The target is a bacterial sulfurtransferase, and the site is a patch of helix and loop where hydrophobic side chains lie among several charged ones. The binder is a helical minibinder of 88 residues.

Target sequence: MQTNPFAIRTEYVDVDGKPVATDQEGYIQDMSQWSEGFARAQAAKEGLELTSEHWDVIHYIRAHYEKHSVQAQVRDMIKHFAKTWGPEHGNNRHLHDIFPKGGPQKQGNRLAGVRRTKGEH

Starting binder: SRELSEEERRLIEEIAEILRRRGPGEGFDELFLELIEEVAREKGPEALKELWRLAKEMDRAGSEEEAKRISRRFWNVVFSMLDEIDEQ

Predicted starting complex, target first:
Amino acid sequence: MQTNPFAIRTEYVDVDGKPVATDQEGYIQDMSQWSEGFARAQAAKEGLELTSEHWDVIHYIRAHYEKHSVQAQVRDMIKHFAKTWGPEHGNNRHLHDIFPKGGPQKQGNRLAGVRRTKGEH
Amino acid sequence: SRELSEEERRLIEEIAEILRRRGPGEGFDELFLELIEEVAREKGPEALKELWRLAKEMDRAGSEEEAKRISRRFWNVVFSMLDEIDEQ
Repeated sequence: MQTNPFAIRTEYVDVDGKPVATDQEGYIQDMSQWSEGFARAQAAKEGLELTSEHWDVIHYIRAHYEKHSVQAQVRDMIKHFAKTWGPEHGNNRHLHDIFPKGGPQKQGNRLAGVRRTKGEH
Repeated sequence: SRELSEEERRLIEEIAEILRRRGPGEGFDELFLELIEEVAREKGPEALKELWRLAKEMDRAGSEEEAKRISRRFWNVVFSMLDEIDEQ
């Protein structure tokens, strides 16, 4: 399964018996390989149980990237989720609470299979 | 860009206090505050007064359900104004 001569930067997540390549941080190498099974497997690796709110965010991130070709920002997420979940849940604190390993941008992007170019926030 | 006037800062502080009590509570943080400040800077004092009137209505709400409805309306207005700013 070696596809890169510098494989020290490549890890694999098992998705129903099929390996899907990630980097060392868990970001998918090939976005076309993403599936809900990948999201579940990666979340399990990170110790996160996915709820309906997590799936809402994962799908939002993927739809946002498909439409705009750029990563969703927290501002975009709270604009959307303050409307759909109400401001008491659609806020920065709650988004970070449900994505404890790097917040909605880092952990959310990993689970949504959207590569993050740089960490911040 | 422009500096907020003393009156604008006073209104924003009052809005923030109301939102901490009646709005998203612990979910109200610096990011939400920054969005309100952006509206004030870019849309001016009349837009901020509209937000302040909604906050006052929220504070006077007779039930938590009414306060939640007004809180959602408040944030819908904020995000609509931010959309207008982003279109400029």

The helical part of the site supplies Val74, Arg75, Asp76, Ile78, Lys79, Ala82, Lys83, Asn92 and Arg93, and the loop supplies Gly86, Pro87, Glu88, Gly90 and Asn91. The binder meets it with helices 2 and 4 and the loop before helix 2. All structures and outcomes here are computed, with each effect judged from a predicted interface rather than measured. Each step makes its swaps in the parent sequence, the best design up to that point.

## Step 1: S71G

The S71G variant probably binds less strongly than the starting design. Ser71, on binder helix 4, only grazes target Pro87, and glycine makes no lasting contact. So little is lost at the interface that the cost may lie in glycine's tendency to loosen a helix. Serine stays.

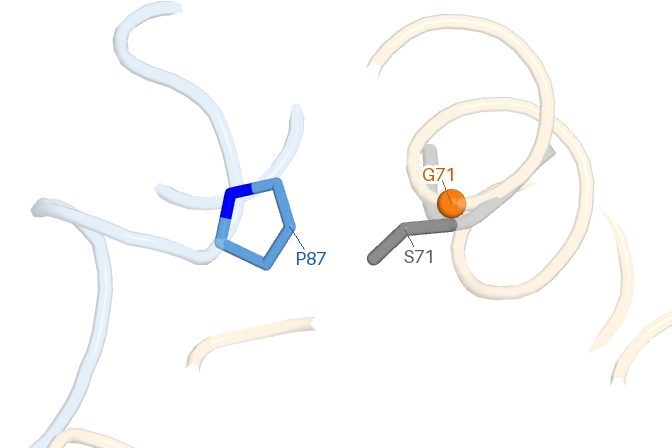
S71G beside target Pro87, with the old side chain gray, the new one orange and target residues blue. Only one of the repeated predictions is pictured each time, with dashes for its possible hydrogen bonds; the text follows the consensus of the predictions, so the two can differ.

## Step 2: L31E/E38H/N76T

In the model, L31E/E38H/N76T looks like a far worse binder than the parent sequence, with no reliable docking. On binder helix 2, Leu31 had rested against target Val74, Ile78 and Asn92, and Glu38 had formed a salt bridge with target Arg75. Binder Asn76 only brushed target Lys83. Putting charge on a hydrophobic patch and removing an ion pair are both plausible causes, and all three swaps are dropped.

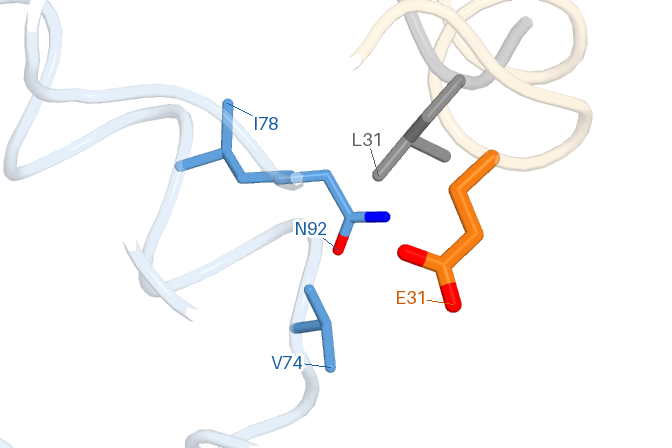
L31E with target Val74, Ile78 and Asn92.

## Step 3: L35M/W75F/F79V

Checked in silico, L35M/W75F/F79V looks like an upgrade. Binder position 35 trades leucine's contact with target Arg75 for methionine's with Ile78. On helix 4, Phe75 keeps the contact tryptophan had with target Pro87, while Val79 lies against target Lys79 and Lys83, where phenylalanine met Lys79 and Ala82.

Binder Arg72 also gains a hydrogen bond to the backbone of target Lys83, and binder Leu82 settles against target Lys79. Trimming two bulky rings may let helix 4 seat better, though no single swap can take the credit. This becomes the parent sequence.

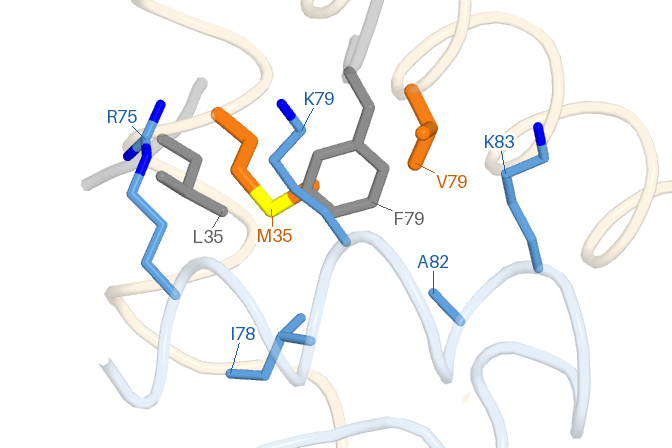
F79V and L35M with target Arg75, Ile78, Lys79, Ala82 and Lys83.

## Step 4: F32D

F32D yields a binder predicted to grip the target far less firmly. In the parent sequence, Phe32 on helix 2 touches target Ile78, Ala82, Pro87 and Asn91, whereas aspartate hardly reaches Ile78. Binder Pro24 also leaves target Pro87, and binder Arg72 loses its hydrogen bonds to the backbone of target Lys83 and Trp85. A short carboxylate is presumably a poor filling for this largely nonpolar pocket, and Phe32 stays.

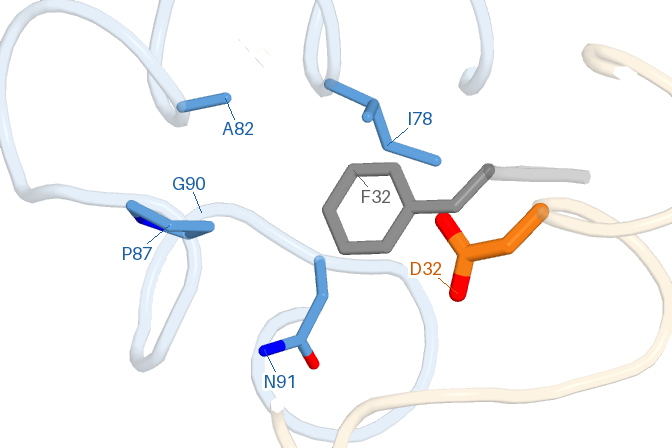
F32D with target Ile78, Ala82, Pro87, Gly90 and Asn91.

## Step 5: F32Y

With F32Y, the binder is expected to bind less readily. Tyrosine keeps all of phenylalanine's packing partners and adds hydrogen bonds to the backbone of target Pro87 and Gly90, so the contacts don't explain the loss. Perhaps burying the hydroxyl costs more than those bonds repay. The swap is not kept.

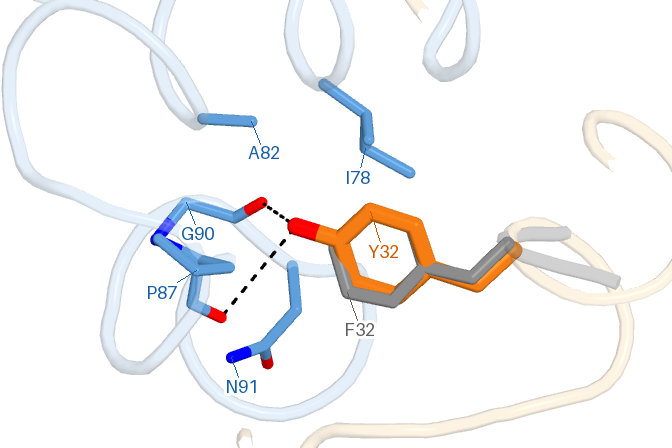
F32Y with target Ile78, Ala82, Pro87, Gly90 and Asn91.

## Step 6: L31P/E34L/E38Y

For L31P/E34L/E38Y, the prediction is much poorer binding, and the model finds no convincing placement. Binder Glu34 had no stable target contact, but Leu31 lay against target Ile78 and Asn92, and Glu38 paired with target Arg75. Proline may distort helix 2, and tyrosine cannot replace the negative charge. None of the three goes forward.

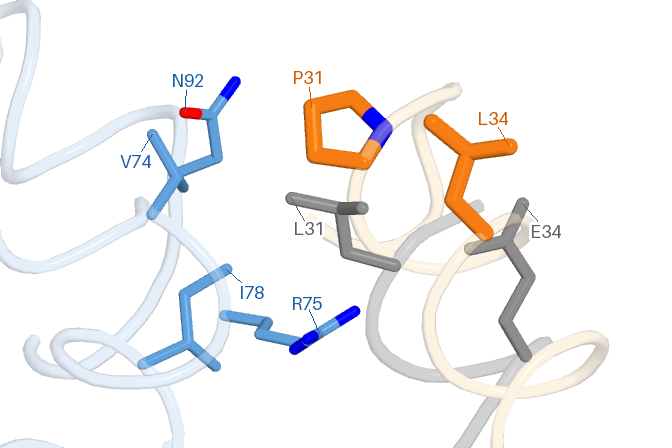
L31P and E34L with target Val74, Arg75, Ile78 and Asn92.

## Step 7: L82F

The L82F variant probably binds far less strongly. Leu82, on binder helix 4, leans on target Lys79, and with phenylalanine there the complex has no dependable arrangement. Leucine suits the hydrocarbon stem of a lysine, whereas a broad, rigid ring may crowd the interface or the binder's own helices. Leucine stays.

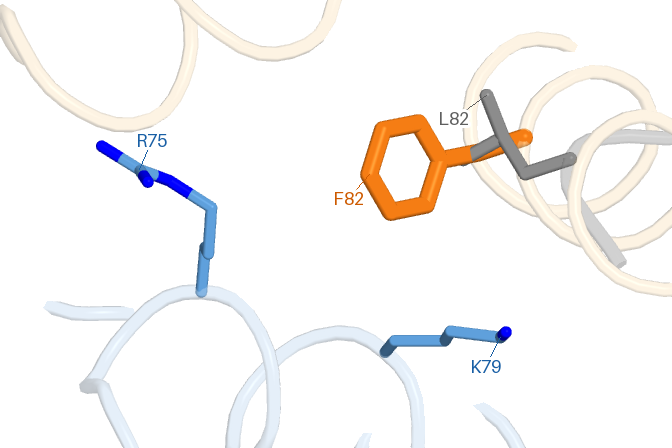
L82F with target Arg75 and Lys79.

## Step 8: F32M/S71I/L82E

As modelled, F32M/S71I/L82E looks like a much worse binder than the parent sequence. Binder Met32 keeps only target Ile78 of the ring's partners. Binder Ile71 now presses on target Pro87, which serine merely skimmed, and binder Glu82 exchanges leucine's packing against target Lys79 for a salt bridge to Arg75. Binder Asp29 gains a hydrogen bond to the backbone of target Asn92, while binder Arg72 loses its bond to Lys83. The new contacts apparently cannot offset the losses, and the set is discarded.

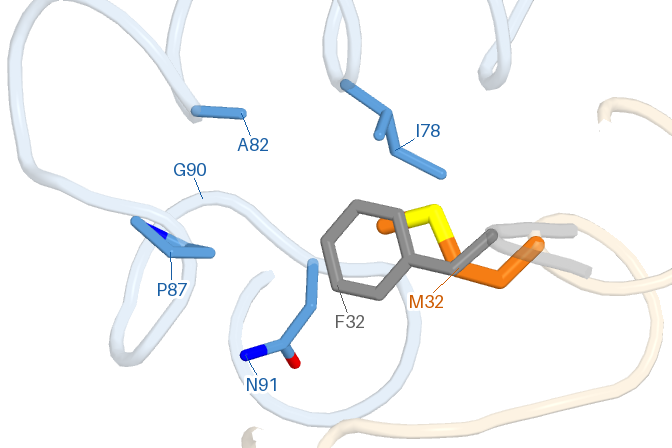
F32M with target Ile78, Ala82, Pro87, Gly90 and Asn91.

## Step 9: E38K/N76F/L82F

In silico, E38K/N76F/L82F comes out as a large downgrade, with no trustworthy binding mode. Binder Lys38 puts a positive charge where glutamate paired with target Arg75, and Phe76 replaces a glancing contact with target Lys83. L82F, at the contact with target Lys79, was already very damaging alone, so we learn little about the other two. The parent sequence stands.

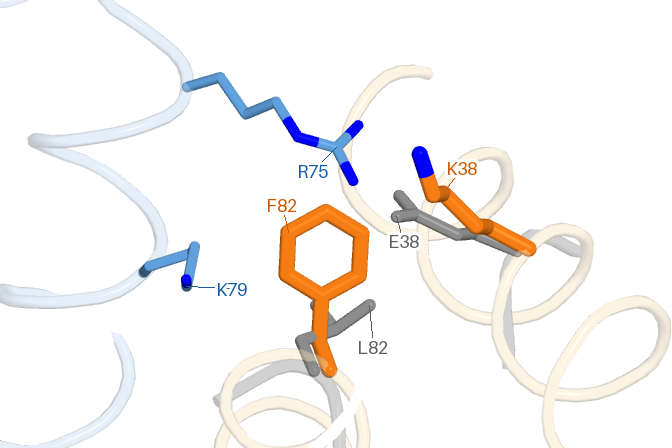
L82F and E38K with target Arg75 and Lys79, the variant laid onto the earlier design's pose.

## Step 10: E38A/F75I/V79A

E38A/F75I/V79A gives a binder whose computed grip is far weaker. Binder Ala38 loses the salt bridge to target Arg75, and binder Ala79 keeps target Lys83 but lets go of Lys79. Binder Ile75 touches target Ala82 as well as Pro87, yet the unchanged Phe32 comes away from Ile78, Ala82 and Pro87. Shrinking these side chains together seems to unsettle the neighbouring packing, and they are not kept.

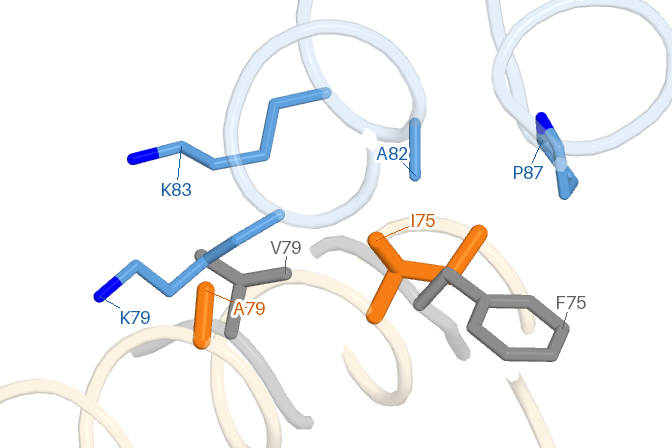
V79A and F75I with target Lys79, Ala82, Lys83 and Pro87.

## Step 11: F32K

With F32K in place, the binder is predicted to bind far less readily. The ring's contacts with target Ile78, Ala82, Pro87 and Asn91 give way to a complex the model cannot place with confidence. Lysine fares badly just as aspartate did, suggesting that this pocket rejects charge of either sign. Phe32 remains.

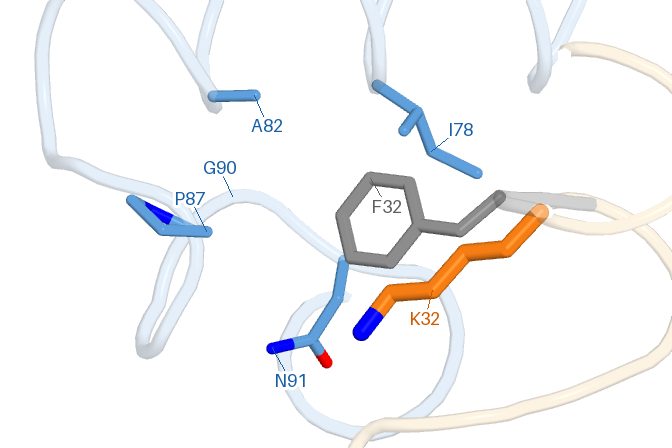
F32K with target Ile78, Ala82, Pro87, Gly90 and Asn91.

## Step 12: F32L

The computed result for F32L is poorer binding. Leucine holds none of the ring's target contacts, and the binder shifts. Binder Leu31 picks up target Val74 and binder Asp83 pairs with target Lys83, but binder Arg72 loses its backbone hydrogen bonds and binder Asp86 comes near the like-charged target Asp76. Leucine costs less than either charged residue, yet it seems to lack the ring's reach and shape, so the swap is dropped.

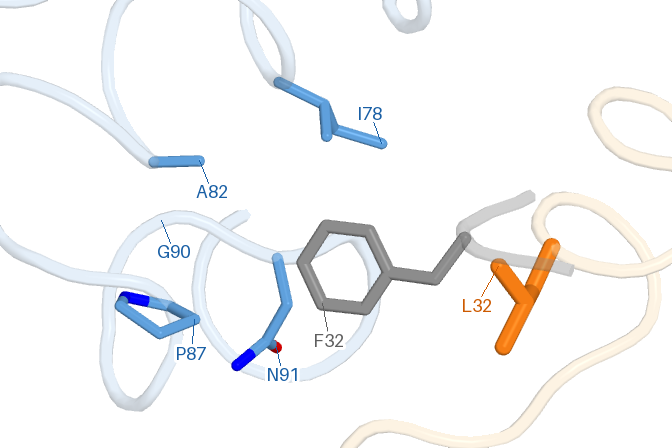
F32L with target Ile78, Ala82, Pro87, Gly90 and Asn91.

## Step 13: R72Q

The R72Q variant probably binds about as strongly as the parent sequence. Arg72, on binder helix 4, bonds to the backbone of target Lys83 and Trp85 and forms a salt bridge with Glu88. Glutamine instead lies on target Pro87 and hydrogen bonds to Glu88. The binder shifts, its Lys68 takes over the salt bridge, and its Phe75 reaches target Ile78 as Phe32 leaves it. These exchanges may cancel out, and arginine is retained.

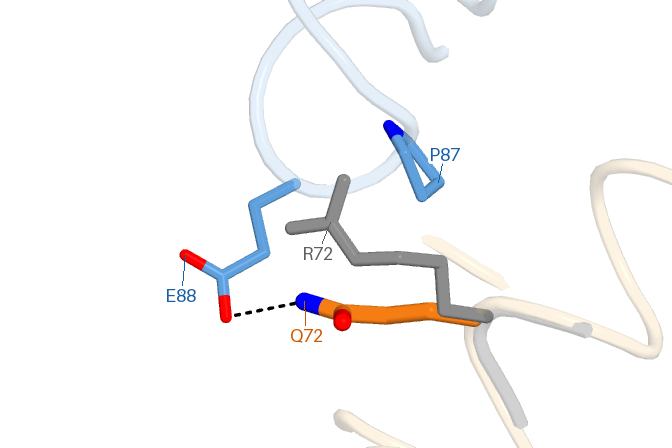
R72Q with target Pro87 and Glu88, the old binder laid onto the new pose.

## Step 14: D29K/E38R/S71K

D29K/E38R/S71K looks, by prediction, like a far worse binder, and no credible docking emerges. Binder Asp29 had lightly touched target Asn92 and Arg93, Glu38 had paired with target Arg75, and Ser71 had grazed target Pro87. All three become positive against a site already rich in arginine and lysine, so repulsion is a likely cause. The parent sequence is unchanged.

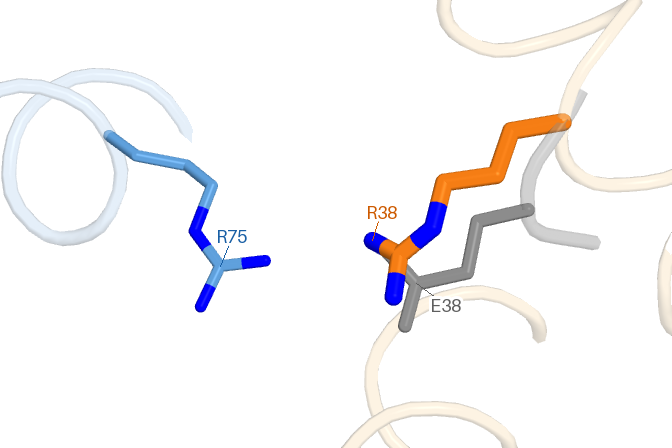
E38R with target Arg75.

## Step 15: S5T/L31V/N76Y

Checked computationally, S5T/L31V/N76Y looks like an upgrade. Binder position 5 has no lasting target contact as either serine or threonine, and Val31 keeps leucine's contacts with target Ile78 and Asn92. The visible difference is binder Tyr76, which lies against target Lys83 where asparagine hardly touched. A ring along a lysine stem is a plausible gain, but the swap is not tested alone. All three enter the parent sequence.

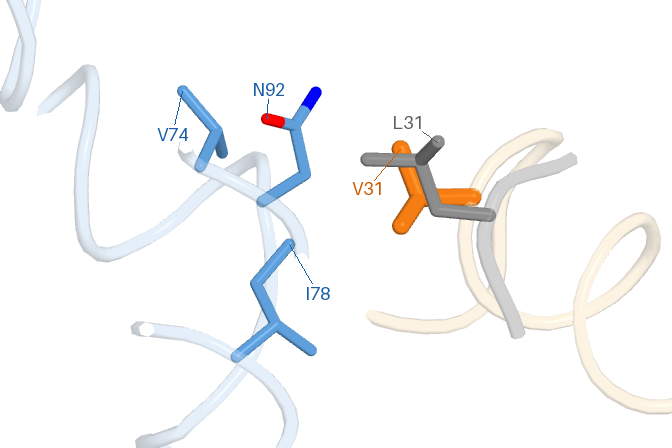
L31V with target Val74, Ile78 and Asn92.

## Step 16: E26M

E26M yields a binder expected to grip more firmly. Glu26, in the loop before binder helix 2, lay against target Arg93 and formed a salt bridge with it, whereas methionine rests on target Pro87 and Glu88. The binder shifts, bringing its Phe75 onto target Ile78 and Ala82 and its Glu38 snugly against target Arg75. Binder Val31 and Phe32 leave target Ile78, and Pro24 leaves Pro87. The new seating appears to be worth more than an exposed ion pair, and Met26 is carried forward.

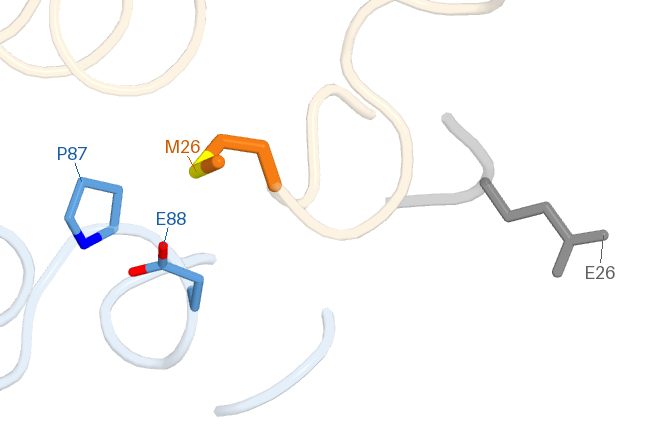
E26M with target Pro87 and Glu88, the old binder laid onto the new pose.

## Step 17: V31L

With V31L, the binder is predicted to bind much as before. Binder Val31 now touches only target Asn92, and leucine adds Val74 and Ile78 without apparent benefit. Either aliphatic side chain seems to serve, which also hints that L31V did not drive the gain in step 15. Valine stays.

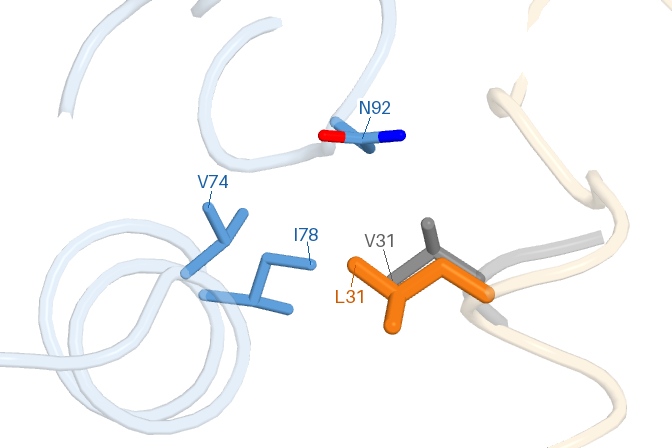
V31L with target Val74, Ile78 and Asn92.

## What the target wants

The best design comes from step 16 and carries S5T/E26M/L31V/L35M/W75F/N76Y/F79V. Its interface is modelled with confidence, and it is predicted to bind far better than the starting design.

Final binder: SRELTEEERRLIEEIAEILRRRGPGMGFDEVFLEMIEEVAREKGPEALKELWRLAKEMDRAGSEEEAKRISRRFFYVVVSMLDEIDEQ

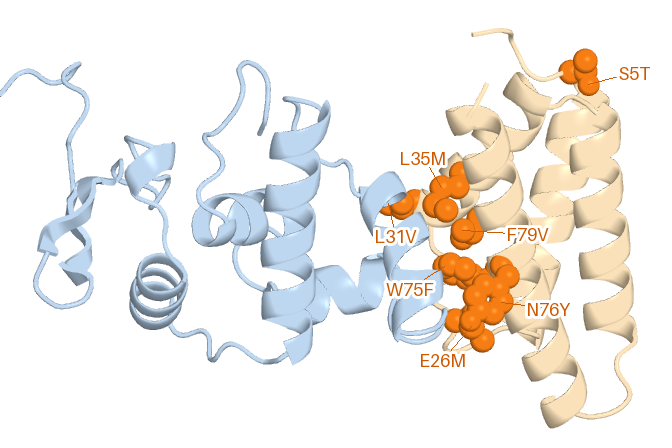
The final complex, with the target pale blue, the binder pale orange and side chains that differ from the start shown as orange spheres.

The predictions favor hydrophobic cover from target Ile78 across to Pro87. In the final model, binder Phe75 spans target Ile78, Ala82, Pro87 and Asn91, binder Met35 lies on Arg75 and Ile78, and binder Met26 and Tyr76 both meet Pro87. Binder Val79 and Leu82 line target Lys79, and valine or leucine serves at binder position 31, beside target Asn92. Phenylalanine beats every replacement tried at binder position 32, although those tests precede the last shift, after which it is no longer a steady contact.

Around this centre, the predictions favor acids facing the target's basic residues: binder Glu38 with Arg75, Asp83 with Lys79 and Lys83, and Asp86 with Arg75 and Lys79, despite the nearby target Asp76. Every variant lacking Glu38 fares far worse, though each has other swaps too. Binder Asp29 hydrogen bonds to target Asn92, and either arginine or glutamine at binder position 72 can engage target Glu88.

On the binder, the changes to avoid are charge at position 32, phenylalanine at 82 and glycine at 71. From combined swaps only, the predictions also discourage glutamate or proline at 31 and new positive charge facing the target's arginines.